Antibody variants against a Streptomyces MazF family regulator

The target is a MazF family transcriptional regulator from Streptomyces: MKRGDVWSLPDERHVLVVSLSGLDEAYGAVLGLVLHPAGRYPDTAMSVGIDTPIPCTAVAVNLQQLRAVRFAEATHQGTVDPATMARVDQALRAVLDL

The starting Fv, with heavy (H:) and light (L:) chains each numbered sequentially, is: VH: QVQLQESGPGLVKPSETLSLTCTVSGFSISKNYWHWVRQAPGKGLEWLGVIASGGLTSYNTPFTSRLTISVDTSKNQFSLKLSSVTAADTAVYYCARGTDSWLDHWGQGTLVTVSS VL: EIVLTQSPDFQSVTPKEKVTITCRASQSVGIYLHWYQQKPDQSPKLLIKLATTLMSGIPSRFSGSGSGTDFTLTINSLEAEDAATYYCQQDSNREMTFGQGTKLEIK

Modelled complex:
Amino acid sequence: MKRGDVWSLPDERHVLVVSLSGLDEAYGAVLGLVLHPAGRYPDTAMSVGIDTPIPCTAVAVNLQQLRAVRFAEATHQGTVDPATMARVDQALRAVLDL
Amino acid sequence: QVQLQESGPGLVKPSETLSLTCTVSGFSISKNYWHWVRQAPGKGLEWLGVIASGGLTSYNTPFTSRLTISVDTSKNQFSLKLSSVTAADTAVYYCARGTDSWLDHWGQGTLVTVSS
Amino acid sequence: EIVLTQSPDFQSVTPKEKVTITCRASQSVGIYLHWYQQKPDQSPKLLIKLATTLMSGIPSRFSGSGSGTDFTLTINSLEAEDAATYYCQQDSNREMTFGQGTKLEIK
């Protein structure tokens, strides 16, 4: 699994992978953001609107460890564009005080 | 219609390998997530691990050195091997189907006793 | 490891009463908290997934609430058949864990 990938889990929840690409193979887990439907959350410095691959909102404070096995029946939806990922990076730096 | 049935020896000697098989009927084992959970007599539930479609596994940390979960798609079965058992491994062993998050179908359970 | 602590460990209850069981997680599990019922000599049965979603075929007297660290299972108007041990379970991180269980008995 690669950084910037969006996956749909079996119950249609969407996850944006934000950890180092290949961490699933090396560690058995990834760090991800569970994505919310677009328009459900107010815009903040820590909330990032995403248009592609699917309209959604990433909330940086909801960073979670997810076991690689969770993605065995997940559907790859696509990859977030670099400009939007740069905004996700800024939000993550803000919540992590980096 | 989905049924899971555990099978294997009910008695295992200390230091040997506990080996169980779960036979699945009414559903293809090539899909979903297949778990093992155990319950020591009078105790609560303890998750052991999972195997997903494609053979990817995840094991509970205390068991990573002793536990192997495998699948046989031709027999519609998945299996548990737990090496170097002690009396602490005496429990009812359940197989279960679920997602990566919850367990929606359970086998009836099989008691395995570790004793000389 | 995320530890789930249930309360009470044991409760003797009268039919028709409202019963509340709590589950507290040592860290936030979001909504990834599920409830199981285990009747004597039976395998566990999934009652509620994702904190609040009642499984098909489960009586409507069962309900769940909570998010984050504090969760509640409620049995509104207890039936005799509800005598069982109840477990909460989470899977928000690397490994699945269960609460220690809450045993309900009929007075």
């Amino acid at each position: 699994m690669k950084r910037g990938d969006v996956w749909s889990l079996p119950d249609e929840r969407h996850v944006l992978v934000v950890s180092l690409s290949g961490l699933d193979e090396a560690y058995g887990a990834v760090l991800g953001l569970v994505l919310h439907p677009a328009g459900r959350y107010p815009d903040t410095a820590m909330s990032v609107g995403i248009d592609t691959p699917i309209p959604c909102t990433a909330v940086a404070v909801n960073l979670q460890q997810l076991r690689a096995v969770r993605f065995a029946e997940a559907t790859h939806q696509g990859t977030v564009d670099p400009a939007t990922m740069a905004r996700v990076d800024q939000a993550l730096r803000a919540v992590l005080d980096l | 219609q989905v049924q899971l049935q555990e099978s294997g020896p009910g008695l295992v000697k200390p230091s040997e390998t506990l080996s169980l098989t779960c036979t699945v009927s009414g559903f293809s084992i090539s899909k979903n997530y297949w778990h093992w959970v155990r319950q020591a007599p009078g105790k609560g539930l303890e998750w052991l691990g999972v195997i997903a479609s494609g053979g990817l596994t995840s094991y509970n940390t205390p068991f990573t050195s002793r536990l192997t979960i495998s699948v046989d798609t031709s027999k519609n079965q998945f299996s548990l091997k737990l090496s170097s058992v002690t009396a602490a491994d005496t429990a009812v062993y359940y197989c279960a189907r679920g997602t990566d998050s919850w367990l929606d179908h359970w086998g009836q359970g099989t008691l395995v006793t570790v004793s000389s | 490891e995320i530890v789930l602590t249930q309360s009470p460990d044991f409760q003797s209850v009268t039919p028709k009463e409202k019963v509340t069981i709590t589950c507290r997680a040592s860290q936030s599990v979001g909504i990834y908290l599920h409830w199981y019922q285990q009747k004597p000599d039976q395998s566990p049965k999934l009652l509620i997934k994702l904190a609040t979603t009642l499984m098909s075929g489960i009586p409507s007297r069962f309900s769940g609430s909570g998010s984050g660290t504090d969760f509640t299972l409620t049995i509104n108007s207890l039936e005799a058949e509800d005598a069982a041990t109840y477990y909460c379970q989470q899977d928000s991180n690397r490994e699945m864990t269960f609460g220690q269980g809450t045993k309900l008995e009929i007075k």

All structures and binding effects described here are predicted by computation, and none is a laboratory measurement.

1. Let's talk about L:D91W with L:S92Y. The pair is predicted to hurt binding severely. In the starting design, our incumbent, L:D91 in CDR-L3 forms salt bridges with target R67 and R70, while L:S92 only grazes the target. The mutant cannot be placed reliably, so lost charge pairing and added bulk are only possible explanations.

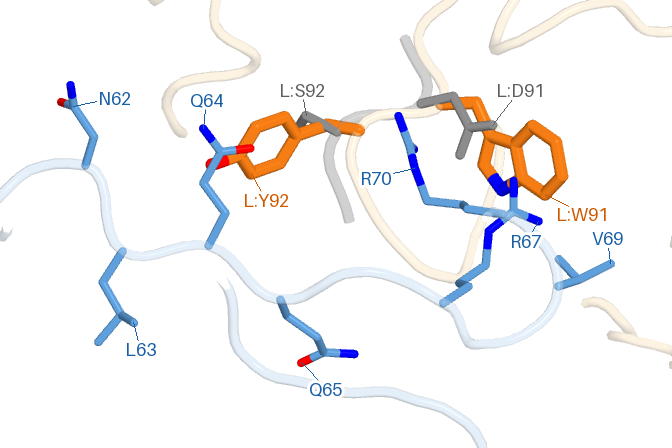
L:D91W and L:S92Y laid onto the earlier pose near target Q64, R67 and R70, with old side chains gray, new ones orange and target residues blue. Each close-up shows one of several predicted models, with close polar atoms joined by dashes; the text goes by what most predictions agree on, which may be fewer bonds.

2. With L:R94D, the predicted affinity for the target rises sharply. The CDR-L3 arginine lay against target Y27, Q65 and R67. Aspartate makes a salt bridge with target R70 and hydrogen bonds to Q65 and the R67 backbone, while L:D91 trades its bridge to target R67 for one to R13. An acid probably suits this arginine-rich patch much better than another positive charge. This mutant becomes the incumbent.

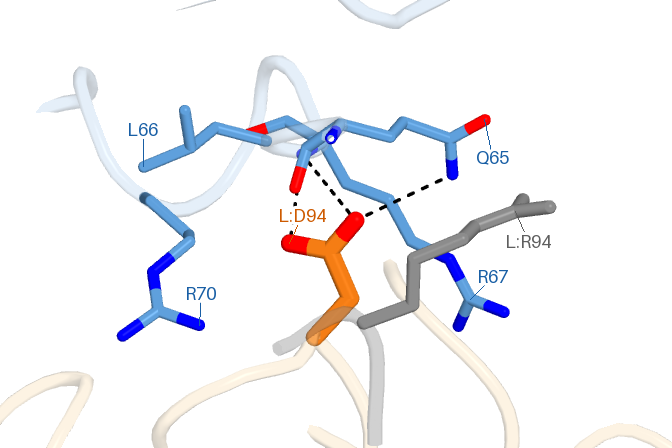
L:R94D near target Q65, L66, R67 and R70, with the old binder laid onto the new pose.

3. With H:S58W in place, the binder is expected to underperform the incumbent by a wide margin. The CDR-H2 serine hydrogen-bonds to target R67 and rests against V69. Tryptophan may lose that bond and crowd the site, but there is no dependable pose to check.

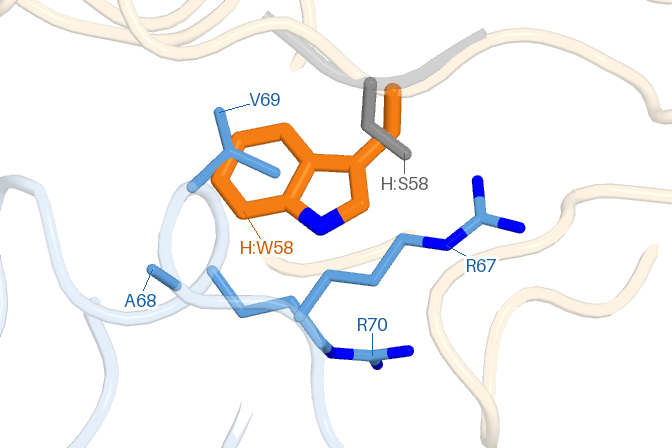
H:S58W laid onto the earlier pose beside target R67, A68, V69 and R70.

4. Let's talk about H:Y59Q with L:D94Y. Modelled binding suffers greatly. In CDR-H2, H:Q59 keeps the backbone hydrogen bond to target R67. L:Y94, however, gives up the aspartate's hydrogen bonds and its bridge to target R70, which makes it the likelier cause.

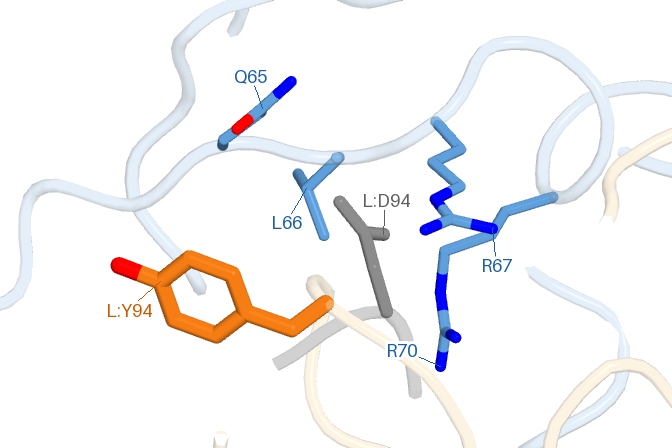
L:D94Y beside target Q65, L66, R67 and R70.

5. With H:Y33N and L:D91R, the computed affinity falls steeply. H:Y33 in CDR-H1 lies against target P10, A72 and E73 and hydrogen-bonds to the target backbone, whereas the shorter asparagine hardly reaches. L:R91 loses the bridge to target R13 and puts a positive charge near R70. Either change could be costly.

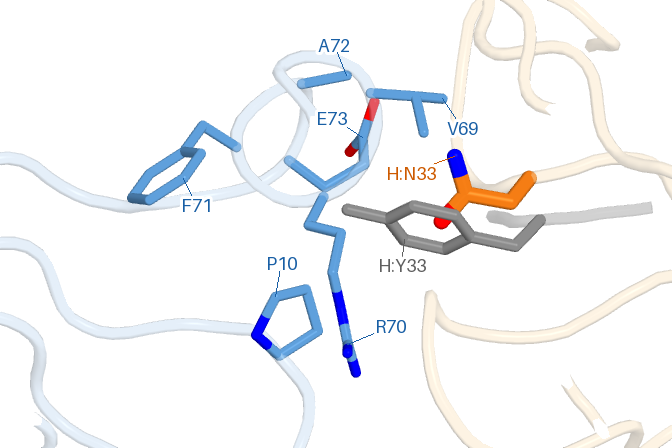
H:Y33N beside target P10 and the stretch from V69 to E73.

6. With L:G30D and L:S92N in place, the binder is predicted to outperform the incumbent, and both mutations are carried forward. L:D30 in CDR-L1 just brushes target H36, where glycine had no lasting contact. L:N92 keeps the serine's backbone hydrogen bond to target Q64. These contacts do not explain the gain.

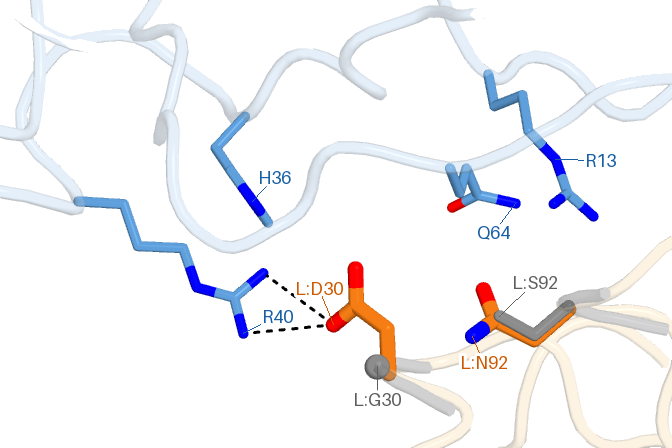
L:S92N and L:G30D with target R13, H36, R40 and Q64.

7. Let's talk about H:S53G with L:D91Y. Predicted binding hardly changes, and the incumbent stays. Glycine removes a CDR-H2 hydrogen bond to target E73. Tyrosine loses the bridges to target R13 and R70, but it leans on R70, keeps the backbone bond to it, and removes a negative charge near target D11. These effects may offset one another.

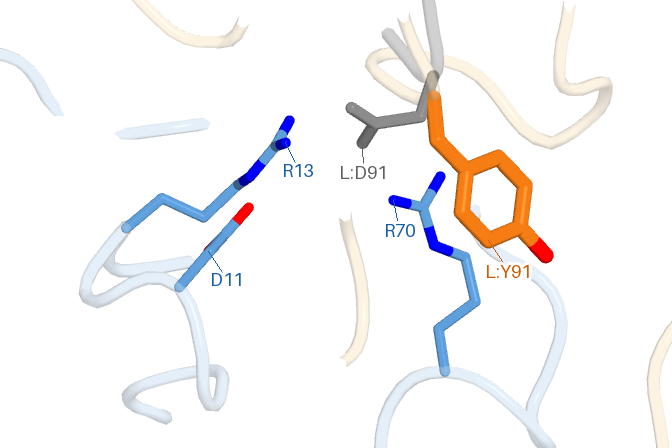
L:D91Y among target D11, R13 and R70.

8. With H:D100T and L:N93E, the modelled affinity rises, giving a new incumbent. H:D100 in CDR-H3 bridged to target R70 but sat close to the acidic D11. Threonine stays against R70 without the charge. L:E93 in CDR-L3 loses the asparagine's backbone bond to target R70 and makes only glancing contact. Relief of repulsion may help, as may an acid near the basic patch, but the two mutations cannot be separated.

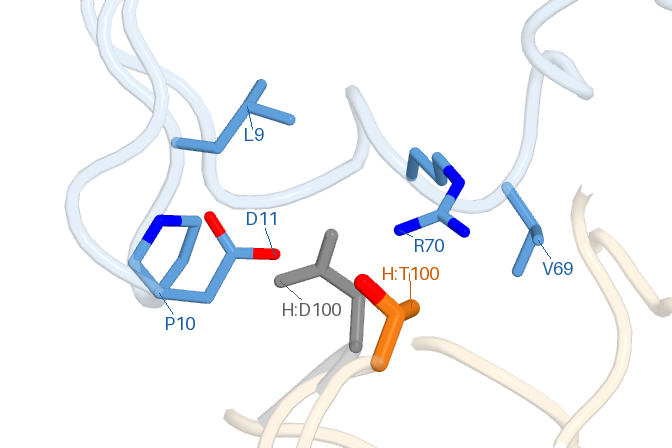
H:D100T with target P10, D11, V69 and R70.

9. With H:S58A and L:Y32D in place, the binder is computed to fall far short of the incumbent. Alanine loses the serine's hydrogen bond to target R67 and its contact with V69. In CDR-L1, L:D32 still touches target R13 and even adds a salt bridge. That bridge apparently cannot make up for losing the serine hydroxyl, the tyrosine ring, or both.

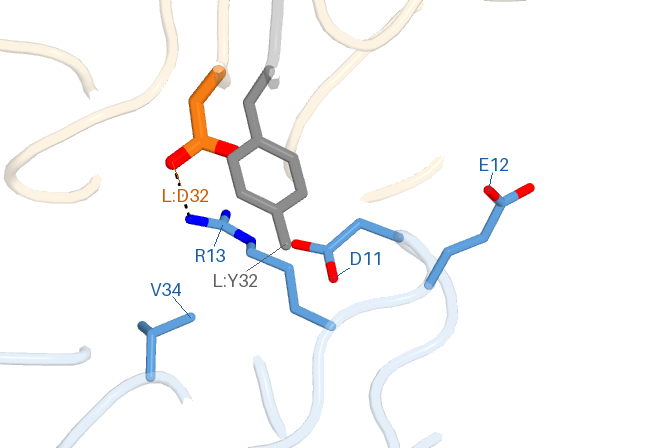
L:Y32D beside target D11, E12, R13 and V34.

10. Let's talk about H:S53F with L:Y32L. Together they are expected to hurt binding badly. Phenylalanine gives up the hydrogen bond to target E73 and scarcely meets A72, while leucine still contacts target R13. A flat aromatic ring may suit that arginine better, or H:F53 may be too bulky, but the contacts leave the size of the drop unexplained.

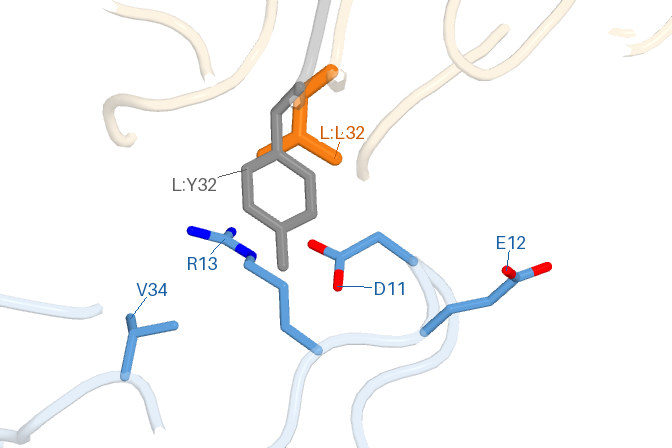
L:Y32L beside target D11, E12, R13 and V34.

11. With H:S30E and H:S53R, the predicted affinity stays about where it was, and neither is kept. H:E30 in CDR-H1 only skims target E73, as the serine did. H:R53 replaces a hydrogen bond to E73 with a salt bridge, while H:Y33 loses its bond to the target V69 backbone. The new charge pair may do little more than repay the cost of shedding water.

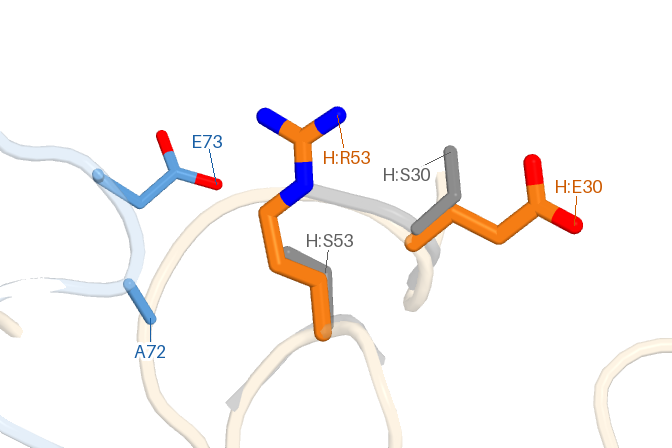
H:S53R and H:S30E near target A72 and E73.

12. With H:N32V and L:D94M in place, the modelled binder underperforms the incumbent. Valine loses a CDR-H1 backbone hydrogen bond to target E73. Methionine lies along target R67, V69 and R70 but supplies neither the R70 bridge nor the bond to the R67 backbone. Nonpolar contact seems a poor substitute here, though valine may share the blame.

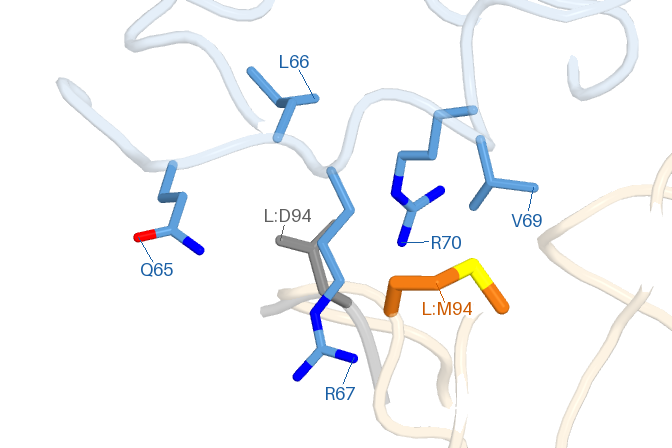
L:D94M with target Q65, L66, R67, V69 and R70.

13. Let's talk about H:S30H with H:S53V. Computed binding is essentially unchanged, so the incumbent stands. H:H30 remains at the fringe of target E73, and valine exchanges the serine's hydrogen bond to E73 for contact with target A72. That bond again appears dispensable.

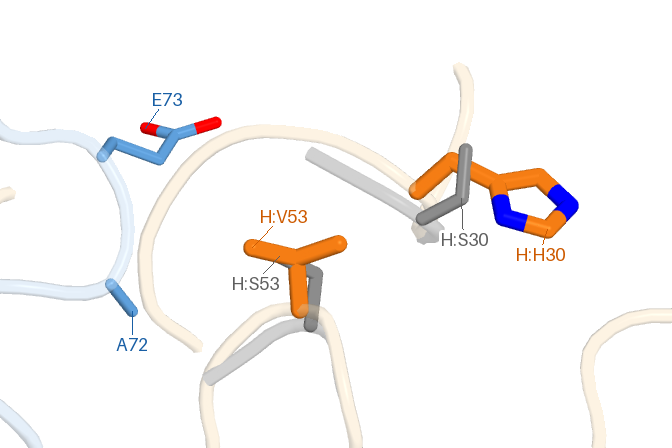
H:S53V and H:S30H near target A72 and E73.

14. With H:S58W and L:D94Q, the expected affinity falls. Tryptophan contacts target R67, V69 and R70 but lacks the serine's hydrogen bond, and both H:Y59 and L:E95 lose their polar links to R67. The neutral glutamine loses the bridge to target R70. Both mutations plausibly weaken the network around these two arginines.

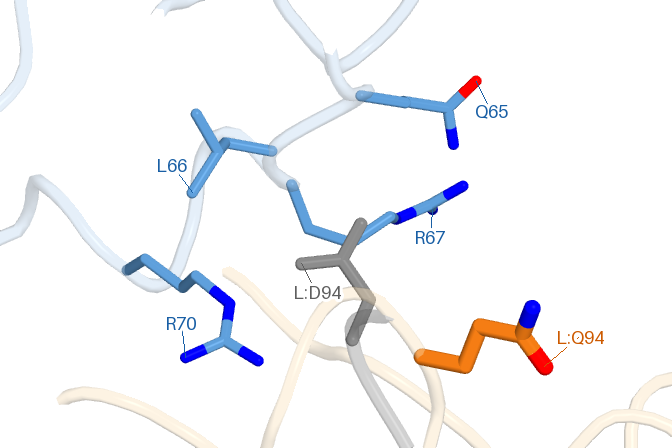
L:D94Q beside target Q65, L66, R67 and R70.

15. With H:S58L and H:S101G in place, the binder is predicted to trail the incumbent. Leucine touches target R67 and V69 without the serine's hydrogen bond, and the links from H:Y59 and L:E95 to R67 disappear again. This suggests that bulk here disturbs neighbouring contacts. Glycine in CDR-H3 also gives up most of the contact with target D11.

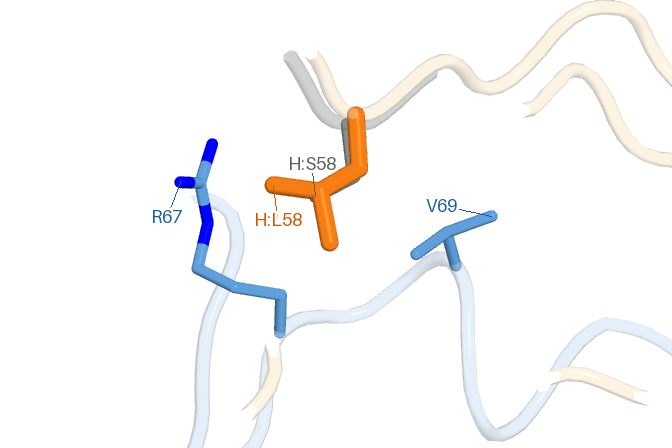
H:S58L beside target R67 and V69.

16. Let's talk about H:Y33A with L:D91E. The pair hurts predicted binding. Alanine removes the tyrosine's packing and its hydrogen bonds to the backbone of target V69, R70, A72 and E73. Glutamate keeps the bridge to target R13 but loses the one to R70. The missing tyrosine is probably the larger cost, although this mutant does not isolate it.

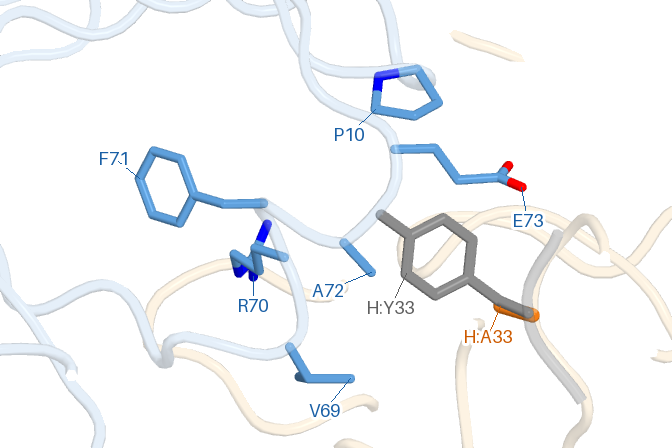
H:Y33A beside target P10 and the stretch from V69 to E73.

17. With H:N32R, the modelled affinity holds roughly steady, and the incumbent is retained. Both residues hydrogen-bond to target E73 through their own backbone, which is probably why this change of side chain matters little. The arginine forms no salt bridge.

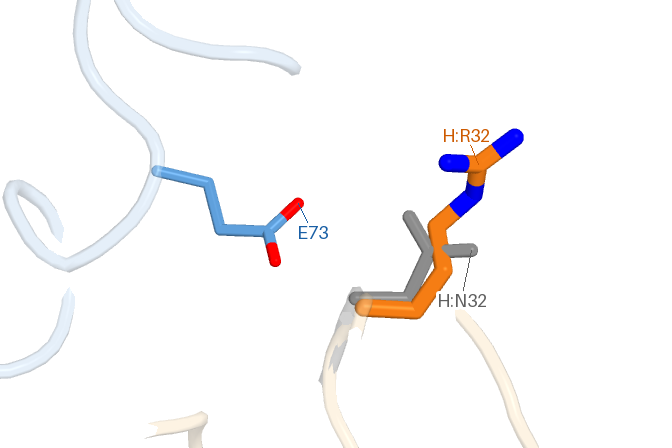
H:N32R beside target E73.

18. With H:K31F and L:D91G in place, the binder is expected to underperform the incumbent. In CDR-H1, lysine and phenylalanine alike only graze target E73. L:G91 makes backbone bonds to target R13 and R70 but loses both salt bridges. Unlike tyrosine, it offers no side-chain packing in return, which may explain the decline.

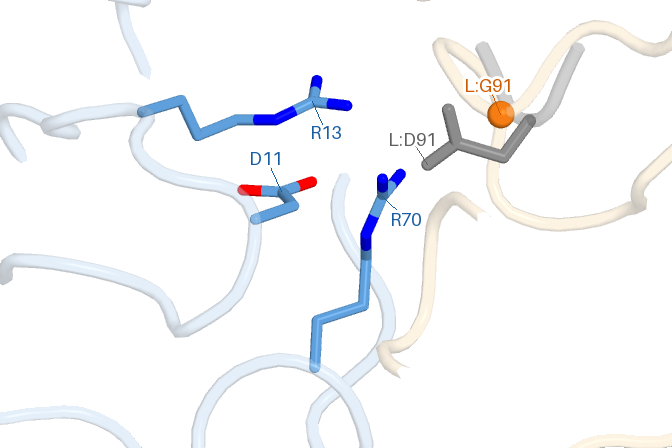
L:D91G among target D11, R13 and R70.

The best design overall is mutant 8, which carries H:D100T, L:G30D, L:S92N, L:N93E and L:R94D. It is predicted to bind far better than the start, and its interface is modelled with confidence.

Its sequence is: VH: QVQLQESGPGLVKPSETLSLTCTVSGFSISKNYWHWVRQAPGKGLEWLGVIASGGLTSYNTPFTSRLTISVDTSKNQFSLKLSSVTAADTAVYYCARGTTSWLDHWGQGTLVTVSS VL: EIVLTQSPDFQSVTPKEKVTITCRASQSVDIYLHWYQQKPDQSPKLLIKLATTLMSGIPSRFSGSGSGTDFTLTINSLEAEDAATYYCQQDNEDEMTFGQGTKLEIK

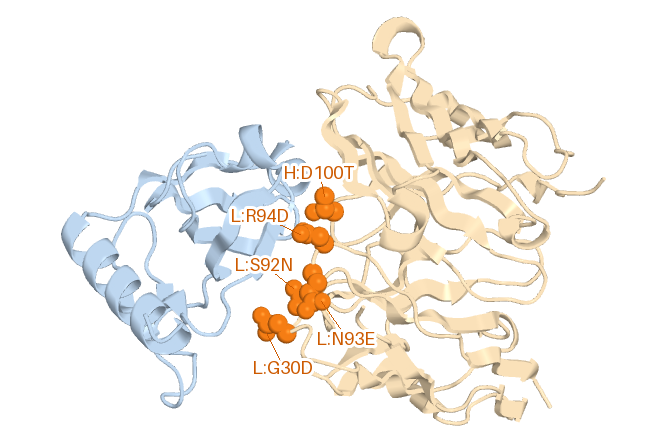
The whole final complex, with the target pale blue, the binder pale orange and side chains that differ from the start as orange spheres.

Against this target, the predictions favor an acidic CDR-L3 facing the target's arginines. The clearest case is L:D94, which bridges to target R70 and bonds to the R67 backbone. Arginine there fares much worse, and paired mutants carrying tyrosine, methionine or glutamine all lose ground. L:E95 pairs with target R67, and L:D91 with target R13 and R70, although tyrosine appears able to stand in for L:D91.

The predictions also favor keeping H:Y33 along target V69 to E73, the aromatic L:Y32 against target R13, and the small, hydrogen-bonding H:S58 at target R67, with H:V50 and H:L56 providing nonpolar contact to target V69. Near target D11, the preferred design presents the neutral H:T99, H:T100, H:S101 and H:W102. Most of these preferences rest on modelled contacts and paired mutations, so they are less certain than the one for L:D94.

The changes to avoid, by these predictions, are positive charge in place of L:D91 or L:D94, bulk in place of H:S58, and loss of either interface tyrosine, H:Y33 or L:Y32. The edge near target E73 tolerates several replacements of H:S30, H:N32 and H:S53, but even an added salt bridge there comes with no predicted gain.